# Designing a minibinder against a Panacea domain antitoxin

A tryptophan sits in a loop of our target, a bacterial antitoxin SocA-like Panacea domain-containing protein, offering a broad aromatic surface to a binder. A second loop nearby carries an arginine and an asparagine.

Target sequence: MLKTHHREKLLNAIIFFASNTTKCGKTKLFKLLFLLDFDHFRATGRSVTGLDYYAWTMGPVPVELNGQLDEPSGDLFQAVSIVTEQVVDHQRLKVVPKREFDARFFSKRELHLLEDIAGRYRDSTADEMIEVTHAENGAWEKVWREGEGRNGLIDYNLALDDVDDRQRIEKAAEEYREIVRRLGTA

Starting minibinder, 65 residues: MKKYKFKTKRDLLKLGLMVDVVVENFLAAVSEELGISVSSPEFKAILKEANKGANKFLKRFEVEK

A model of the two together, with the target as the first chain:
Amino acid sequence: MLKTHHREKLLNAIIFFASNTTKCGKTKLFKLLFLLDFDHFRATGRSVTGLDYYAWTMGPVPVELNGQLDEPSGDLFQAVSIVTEQVVDHQRLKVVPKREFDARFFSKRELHLLEDIAGRYRDSTADEMIEVTHAENGAWEKVWREGEGRNGLIDYNLALDDVDDRQRIEKAAEEYREIVRRLGTA
Amino acid sequence: MKKYKFKTKRDLLKLGLMVDVVVENFLAAVSEELGISVSSPEFKAILKEANKGANKFLKRFEVEK
């Protein structure tokens, strides 16, 4: 039976980033997940986690996950906790894993991306991660347009604007979406 | 038009974030209560008008020089 494993990959990606980066609160986590999903989509026409991202003032936000993390339940509660961390003159939220990373759901490409992203941004602050996702001509900026596109969905195909194989990747993405849709309607 | 001032860029960004949350909650209520798809032209029109109002509101604020 074909399965996307999007949920299992999401939970384990959260565990991975929480375990392998510092200063990992919700804002940093969301930017790391955004980079994972969009970099993977740029290469393959598939996201890793299946999340949808929306253009907010401080960068892309996976709105559904954001809501789930406010009061974790079910599988998310089993996977992580959100704790308040005291930093000298203020408090911040930190994502803390509750179980070990399970790599079996990921392809080699997905594992390489997880490791590369975590290594590159290991010690980045939330503000630095926001700036990374605000890159000129990036997918977030193309939707945000100085607030005109507030809360708009960031279409994954925007990752393909400068890709030489765009048409091939777009076709692969469409075929994959159809397969996933059929699994959901079965 | 009069401009209201904040001391830091971060405080202005926080106001923008609060507006993001309000608009998101409004859009969720619109979808649920009116039973219209988020992909529909009606929903897109509502989002566009809500964003226009939000941006007009935010333009009344700036950071002190």

The binder's first helix lies against the target's W56 and T57, and both of its helices reach the target loop from G147 to N151. A script picks the replacements, and each mutant is built on and compared with the current lead, initially the starting design. Every structure and outcome here comes from computational prediction, with nothing measured in a lab.

1. D20S is predicted to bind far more weakly. The binder's D20, in the first helix, rests against the target's W56 and T57, hydrogen bonds to T57's side chain and backbone, and forms a salt bridge with R150. Its own backbone bonds to the target's N151. Serine is shorter and uncharged, so it probably cannot link the loops this way, and the mutant has no reliable docked structure.

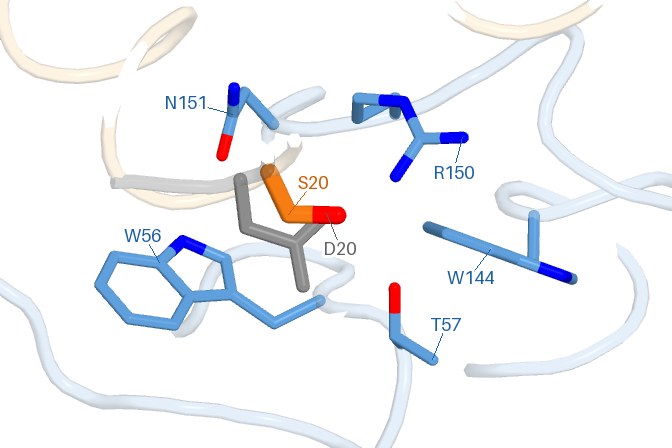
D20S overlaid on the earlier pose near the target's W56, T57 and R150, with the old side chain gray, the new one orange and target residues blue. Each close-up shows one of several predicted models, with close polar atoms joined by dashes; the description keeps to bonds found in a majority of the models.

2. D20E also ranks far worse, with no dependable binding arrangement. Glutamate keeps the negative charge but adds a carbon. Charge alone thus seems insufficient: the carboxylate probably has to sit at aspartate's distance from the helix to meet the target's T57 and R150.

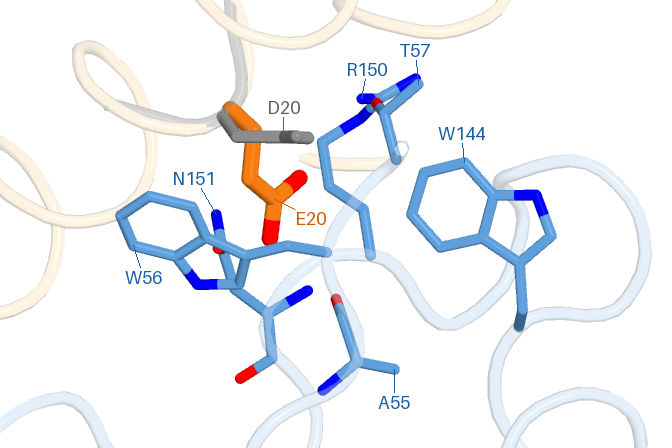
D20E overlaid on the earlier pose, beside the target's W56, T57, R150 and N151.

3. L13R, L17S, V21S and N51D together make a much poorer predicted binder. The binder's L17 and V21 cover the target's W56, and L13 grazes T57 and M58. On the second helix, N51 donates hydrogen bonds to the target backbone at E148 and R150. Serines offer little nonpolar surface and aspartate normally cannot donate, so several replacements could explain the failure to dock convincingly.

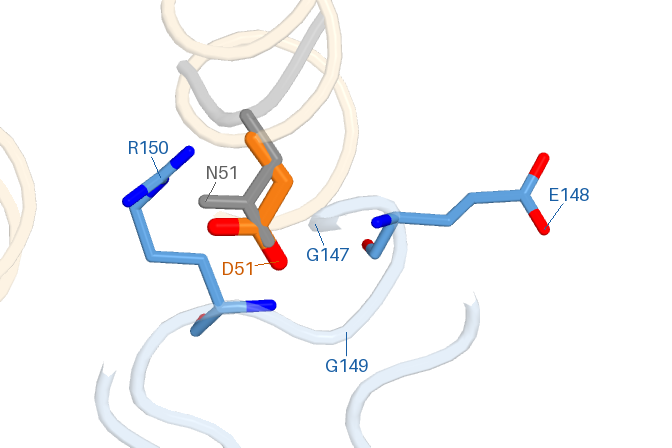
N51D overlaid on the earlier pose, by the target's G147, E148, G149 and R150.

4. D20Y with N55W scores far below the lead. Besides removing the aspartate, it replaces the second-helix asparagine that bonds to the target's G147 backbone and R150. Large rings may crowd these polar spots, but the model settles on no clear complex and the effects cannot be separated.

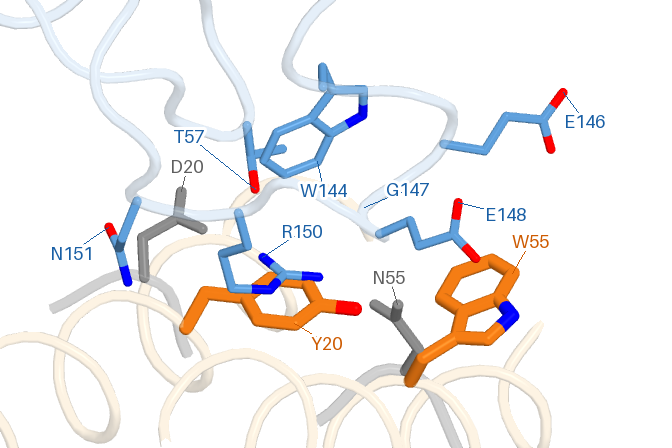
D20Y and N55W overlaid on the earlier pose, near the target's T57, G147 and R150.

5. The combination of R10D, V19A, D20T and E24Q is expected to be a much weaker binder. In the lead, R10 has no steady partner, V19 leans on the target's R150, and E24 lies against the target's W56 and V63. Threonine cannot form D20's salt bridge, which may be enough to explain the uncertain docking.

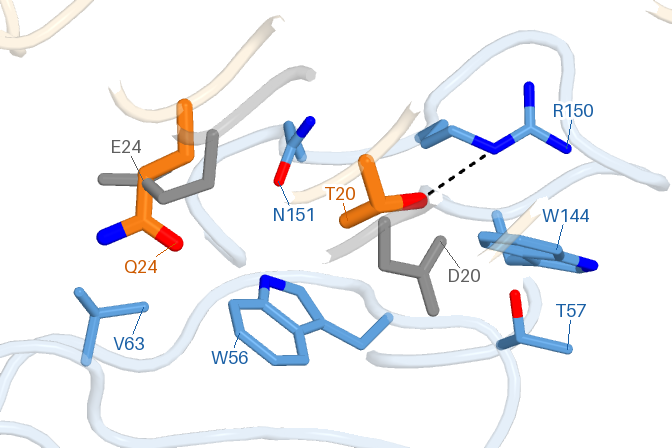
D20T and E24Q among the target's W56, T57, V63 and R150.

6. V23Q is predicted to bind far more tightly and becomes the current lead. On the first helix, valine only rested against the target's R150 and N151, whereas glutamine both touches N151 and hydrogen bonds to it. A longer side chain ending in an amide plausibly suits this polar neighbor. The binder's G16 backbone also gains a bond to the target's R150 and L27 meets N151, while N55 loses its bonds to the target's G147 and R150.

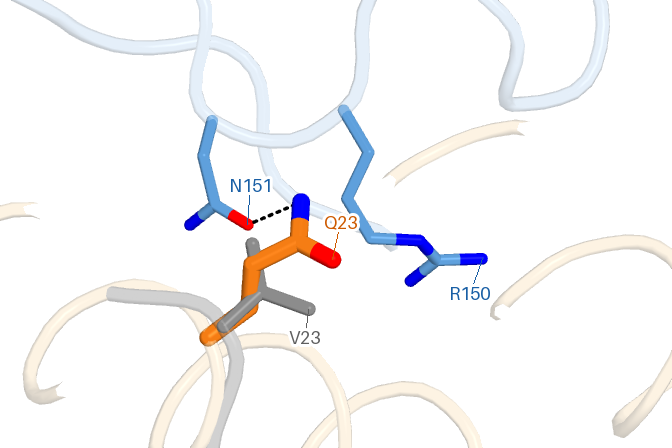
V23Q beside the target's R150 and N151.

7. A mutant carrying L13I, L17A, D20E and L58F ranks far worse and finds no convincing fit. Alanine trims the leucine lying against the target's W56 and M58, while the binder's L13 and L58 made only glancing contact. D20E was already damaging alone, so this says little about its companions.

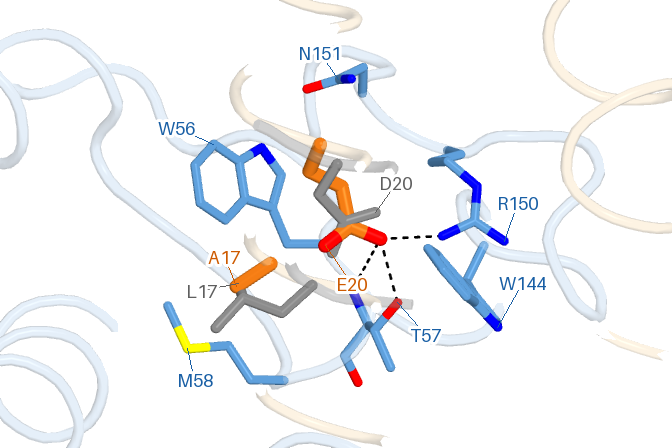
D20E and L17A near the target's W56, T57, M58 and R150.

8. With D20V, the design is a far poorer predicted binder, and its placement is unreliable. Valine is close to aspartate in size, but its side chain can neither bond to the target's T57 nor pair with R150. Filling the space is apparently not enough.

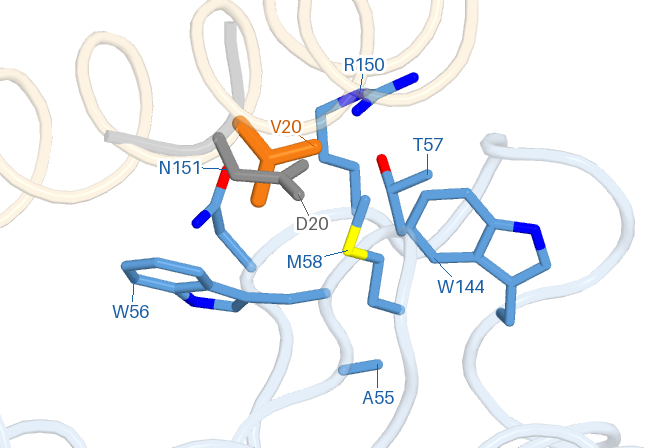
D20V overlaid on the earlier pose, near the target's W56, T57, R150 and N151.

9. L17Y, D20L, Q23D and E24Q score far below the lead, yielding no trustworthy complex. Leucine removes the carboxylate at position 20, tyrosine adds bulk beside the target's W56 and M58, and aspartate shortens the side chain that reached the target's N151. Earlier mutants make D20L the main suspect.

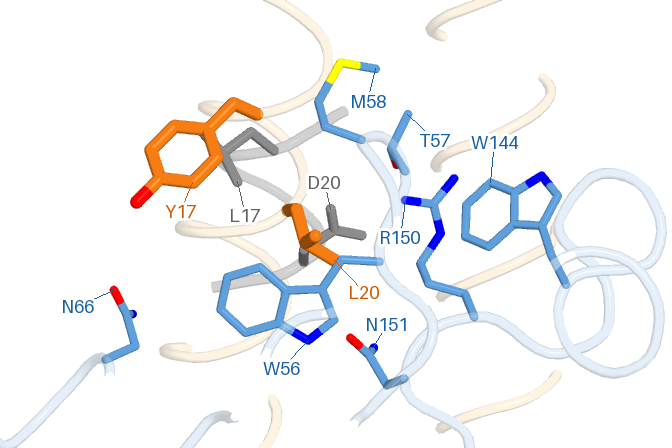
D20L and L17Y by the target's W56, T57, M58 and R150.

10. L13Y with V21I is predicted to bind more weakly. Tyrosine lies against the target's M58, which leucine only brushed, and isoleucine keeps valine's contact with the target's W56. The binder's N55 gains a bond to the target's E146 backbone, but Q23 lets go of N151. The larger side chains may shift the helix, trading a useful contact for lesser ones.

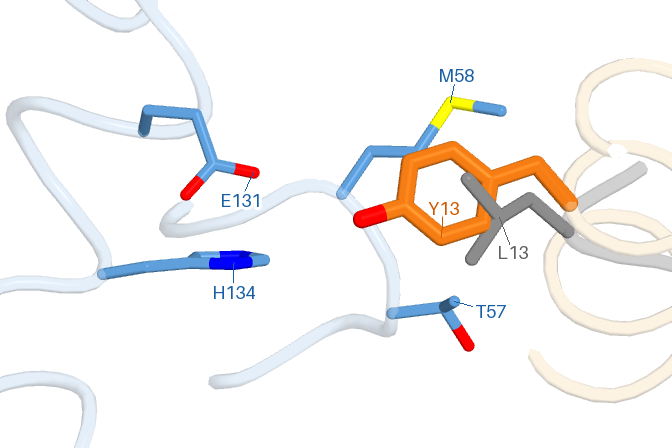
L13Y with the target's T57, M58, E131 and H134.

11. L13I with E24P is expected to be a far weaker binder, and no firm docking emerges. The binder's L13 only skims the target, but E24 lies against its W56 and V63. Proline lacks the backbone NH that a helix needs and may bend the main binding helix, making it the likelier cause.

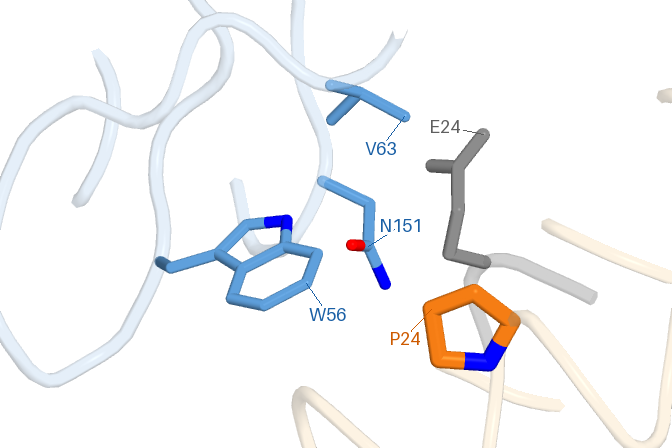
E24P near the target's W56, V63 and N151.

12. L17N, V21F, E24Q and A28S rank better, and all four pass into the new lead. N17 gives up leucine's contact with the target's W56 but stays against M58 and adds a bond to its backbone. F21 brings an aromatic ring to the target's W56, Q24 keeps the contacts with W56 and V63 without a charge, and S28 has no steady partner. The binder's R10 now meets the target's D127, and D20 and A54 settle against R150, while G16 and V19 lose their R150 contacts and Q23 its bond to N151. The backbone bond and larger ring are plausible contributors, though neither is tested alone.

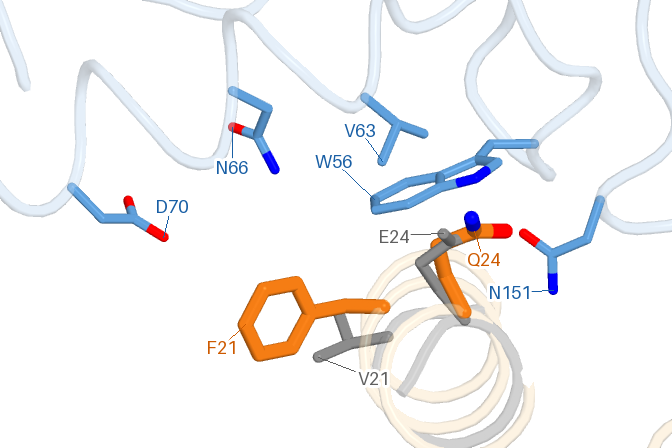
E24Q and V21F with the target's W56, V63, N66 and D70.

13. V38K with E42A scores above the lead and takes its place. Position 38 is in a binder loop and position 42 in the second helix, and neither steadily touches the target before or after. The contacts do not explain this gain.

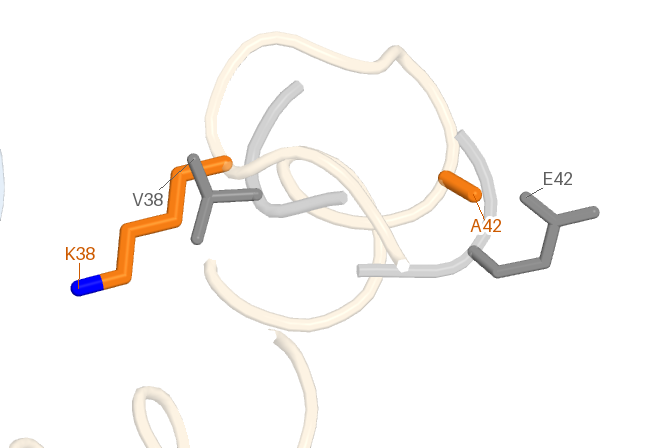
V38K and E42A, with no target residue close enough to draw.

14. F6L with N25G ranks about level with the lead, which is kept. These positions, in a strand and the first helix, have no lasting target contact in either design. The binder's K14 slips off the target's M58, at little apparent cost.

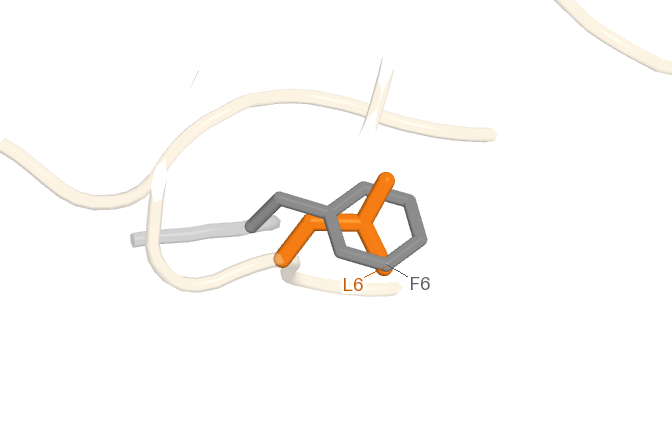
F6L, with no target residue close enough to draw.

15. K9R, G16A, Q23N and L27I give a poorer predicted binder. Alanine presses a methyl group against the target's T57, where glycine made a backbone hydrogen bond. N23 bonds to the target's N151, I27 still just brushes it, and R9 stays clear. The binder's Q24 gains contact with the target's Y54 and a bond to W56, which N17 now touches. However, N17 loses its bond to the target's M58, K14 leaves M58, and D20 stops resting on R150. The methyl may nudge the helix out of place, though its effect is not isolated.

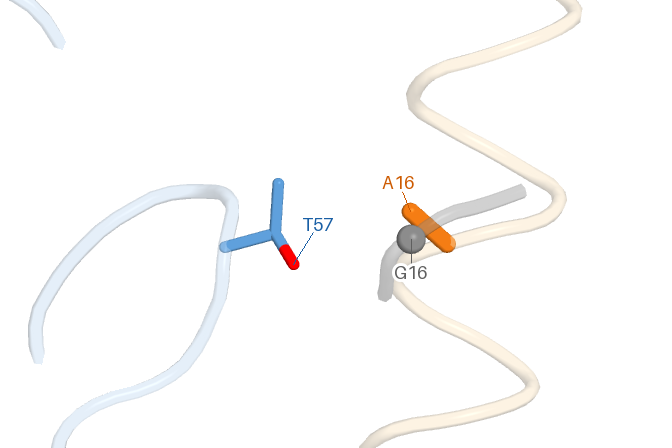
G16A beside the target's T57.

16. D11V with D20W is predicted to bind far more weakly, with no credible docked structure. The binder's D11 has no steady target contact, so suspicion falls on the tryptophan, a bulky, uncharged ring where a small carboxylate joined the target's T57 and R150.

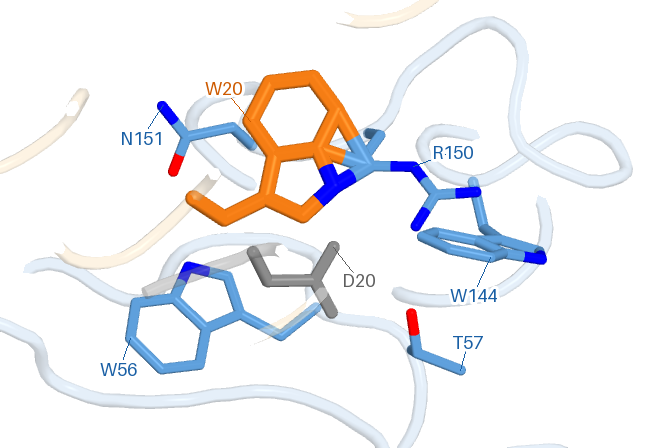
D20W among the target's W56, T57, R150 and N151.

17. D11R, N17K, V19A and D20W rank far worse and likewise lack a dependable fit. Positions 11 and 19 make no steady contact in the lead, while lysine replaces the amide bonded to the target's M58 backbone. Losing D20 could account for the result by itself.

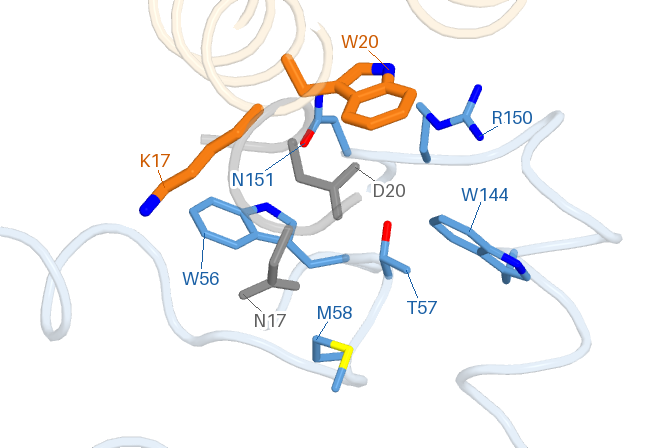
D20W and N17K near the target's W56, T57, M58 and R150.

The best design is mutant 13, which carries L17N, V21F, V23Q, E24Q, A28S, V38K and E42A. It ranks far better than the start and has a confidently predicted interface.

Final sequence: MKKYKFKTKRDLLKLGNMVDFVQQNFLSAVSEELGISKSSPAFKAILKEANKGANKFLKRFEVEK

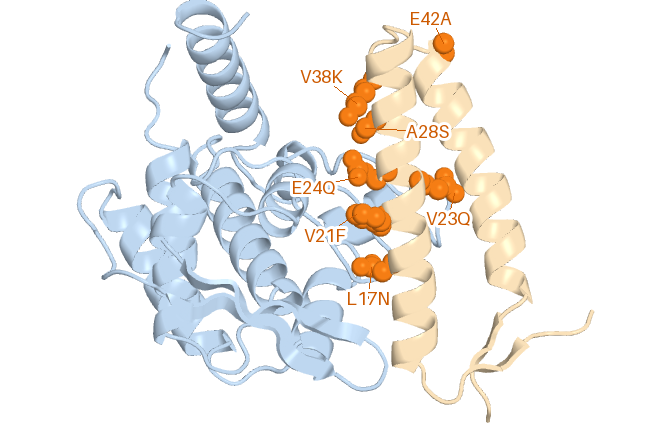
The final complex, with the target pale blue, the binder pale orange and side chains that differ from the start as orange spheres.

Above all, the predictions favor aspartate at binder position 20, tying the target's T57 to R150. Every mutant without it ranks far worse, including those with only serine, glutamate or valine swapped in. Glutamine at 23 gives the one large gain from a single replacement, although its bond to the target's N151 does not persist.

The other preferences are less isolated. The best model has glycine at 16 against the target's T57, asparagine at 17 bonding to the M58 backbone, and phenylalanine at 21 and glutamine at 24 covering W56. The binder's L13 and K14 flank the target's M58, and R10 forms a salt bridge with D127. On the second helix, N51 and N55 supply amides to the target's G147–R150 loop, with the small A54 against R150.

The predictions argue against replacing D20 and, more tentatively, against proline in the first helix, extra bulk at 13 or 16, and giving up the second helix's interface asparagines.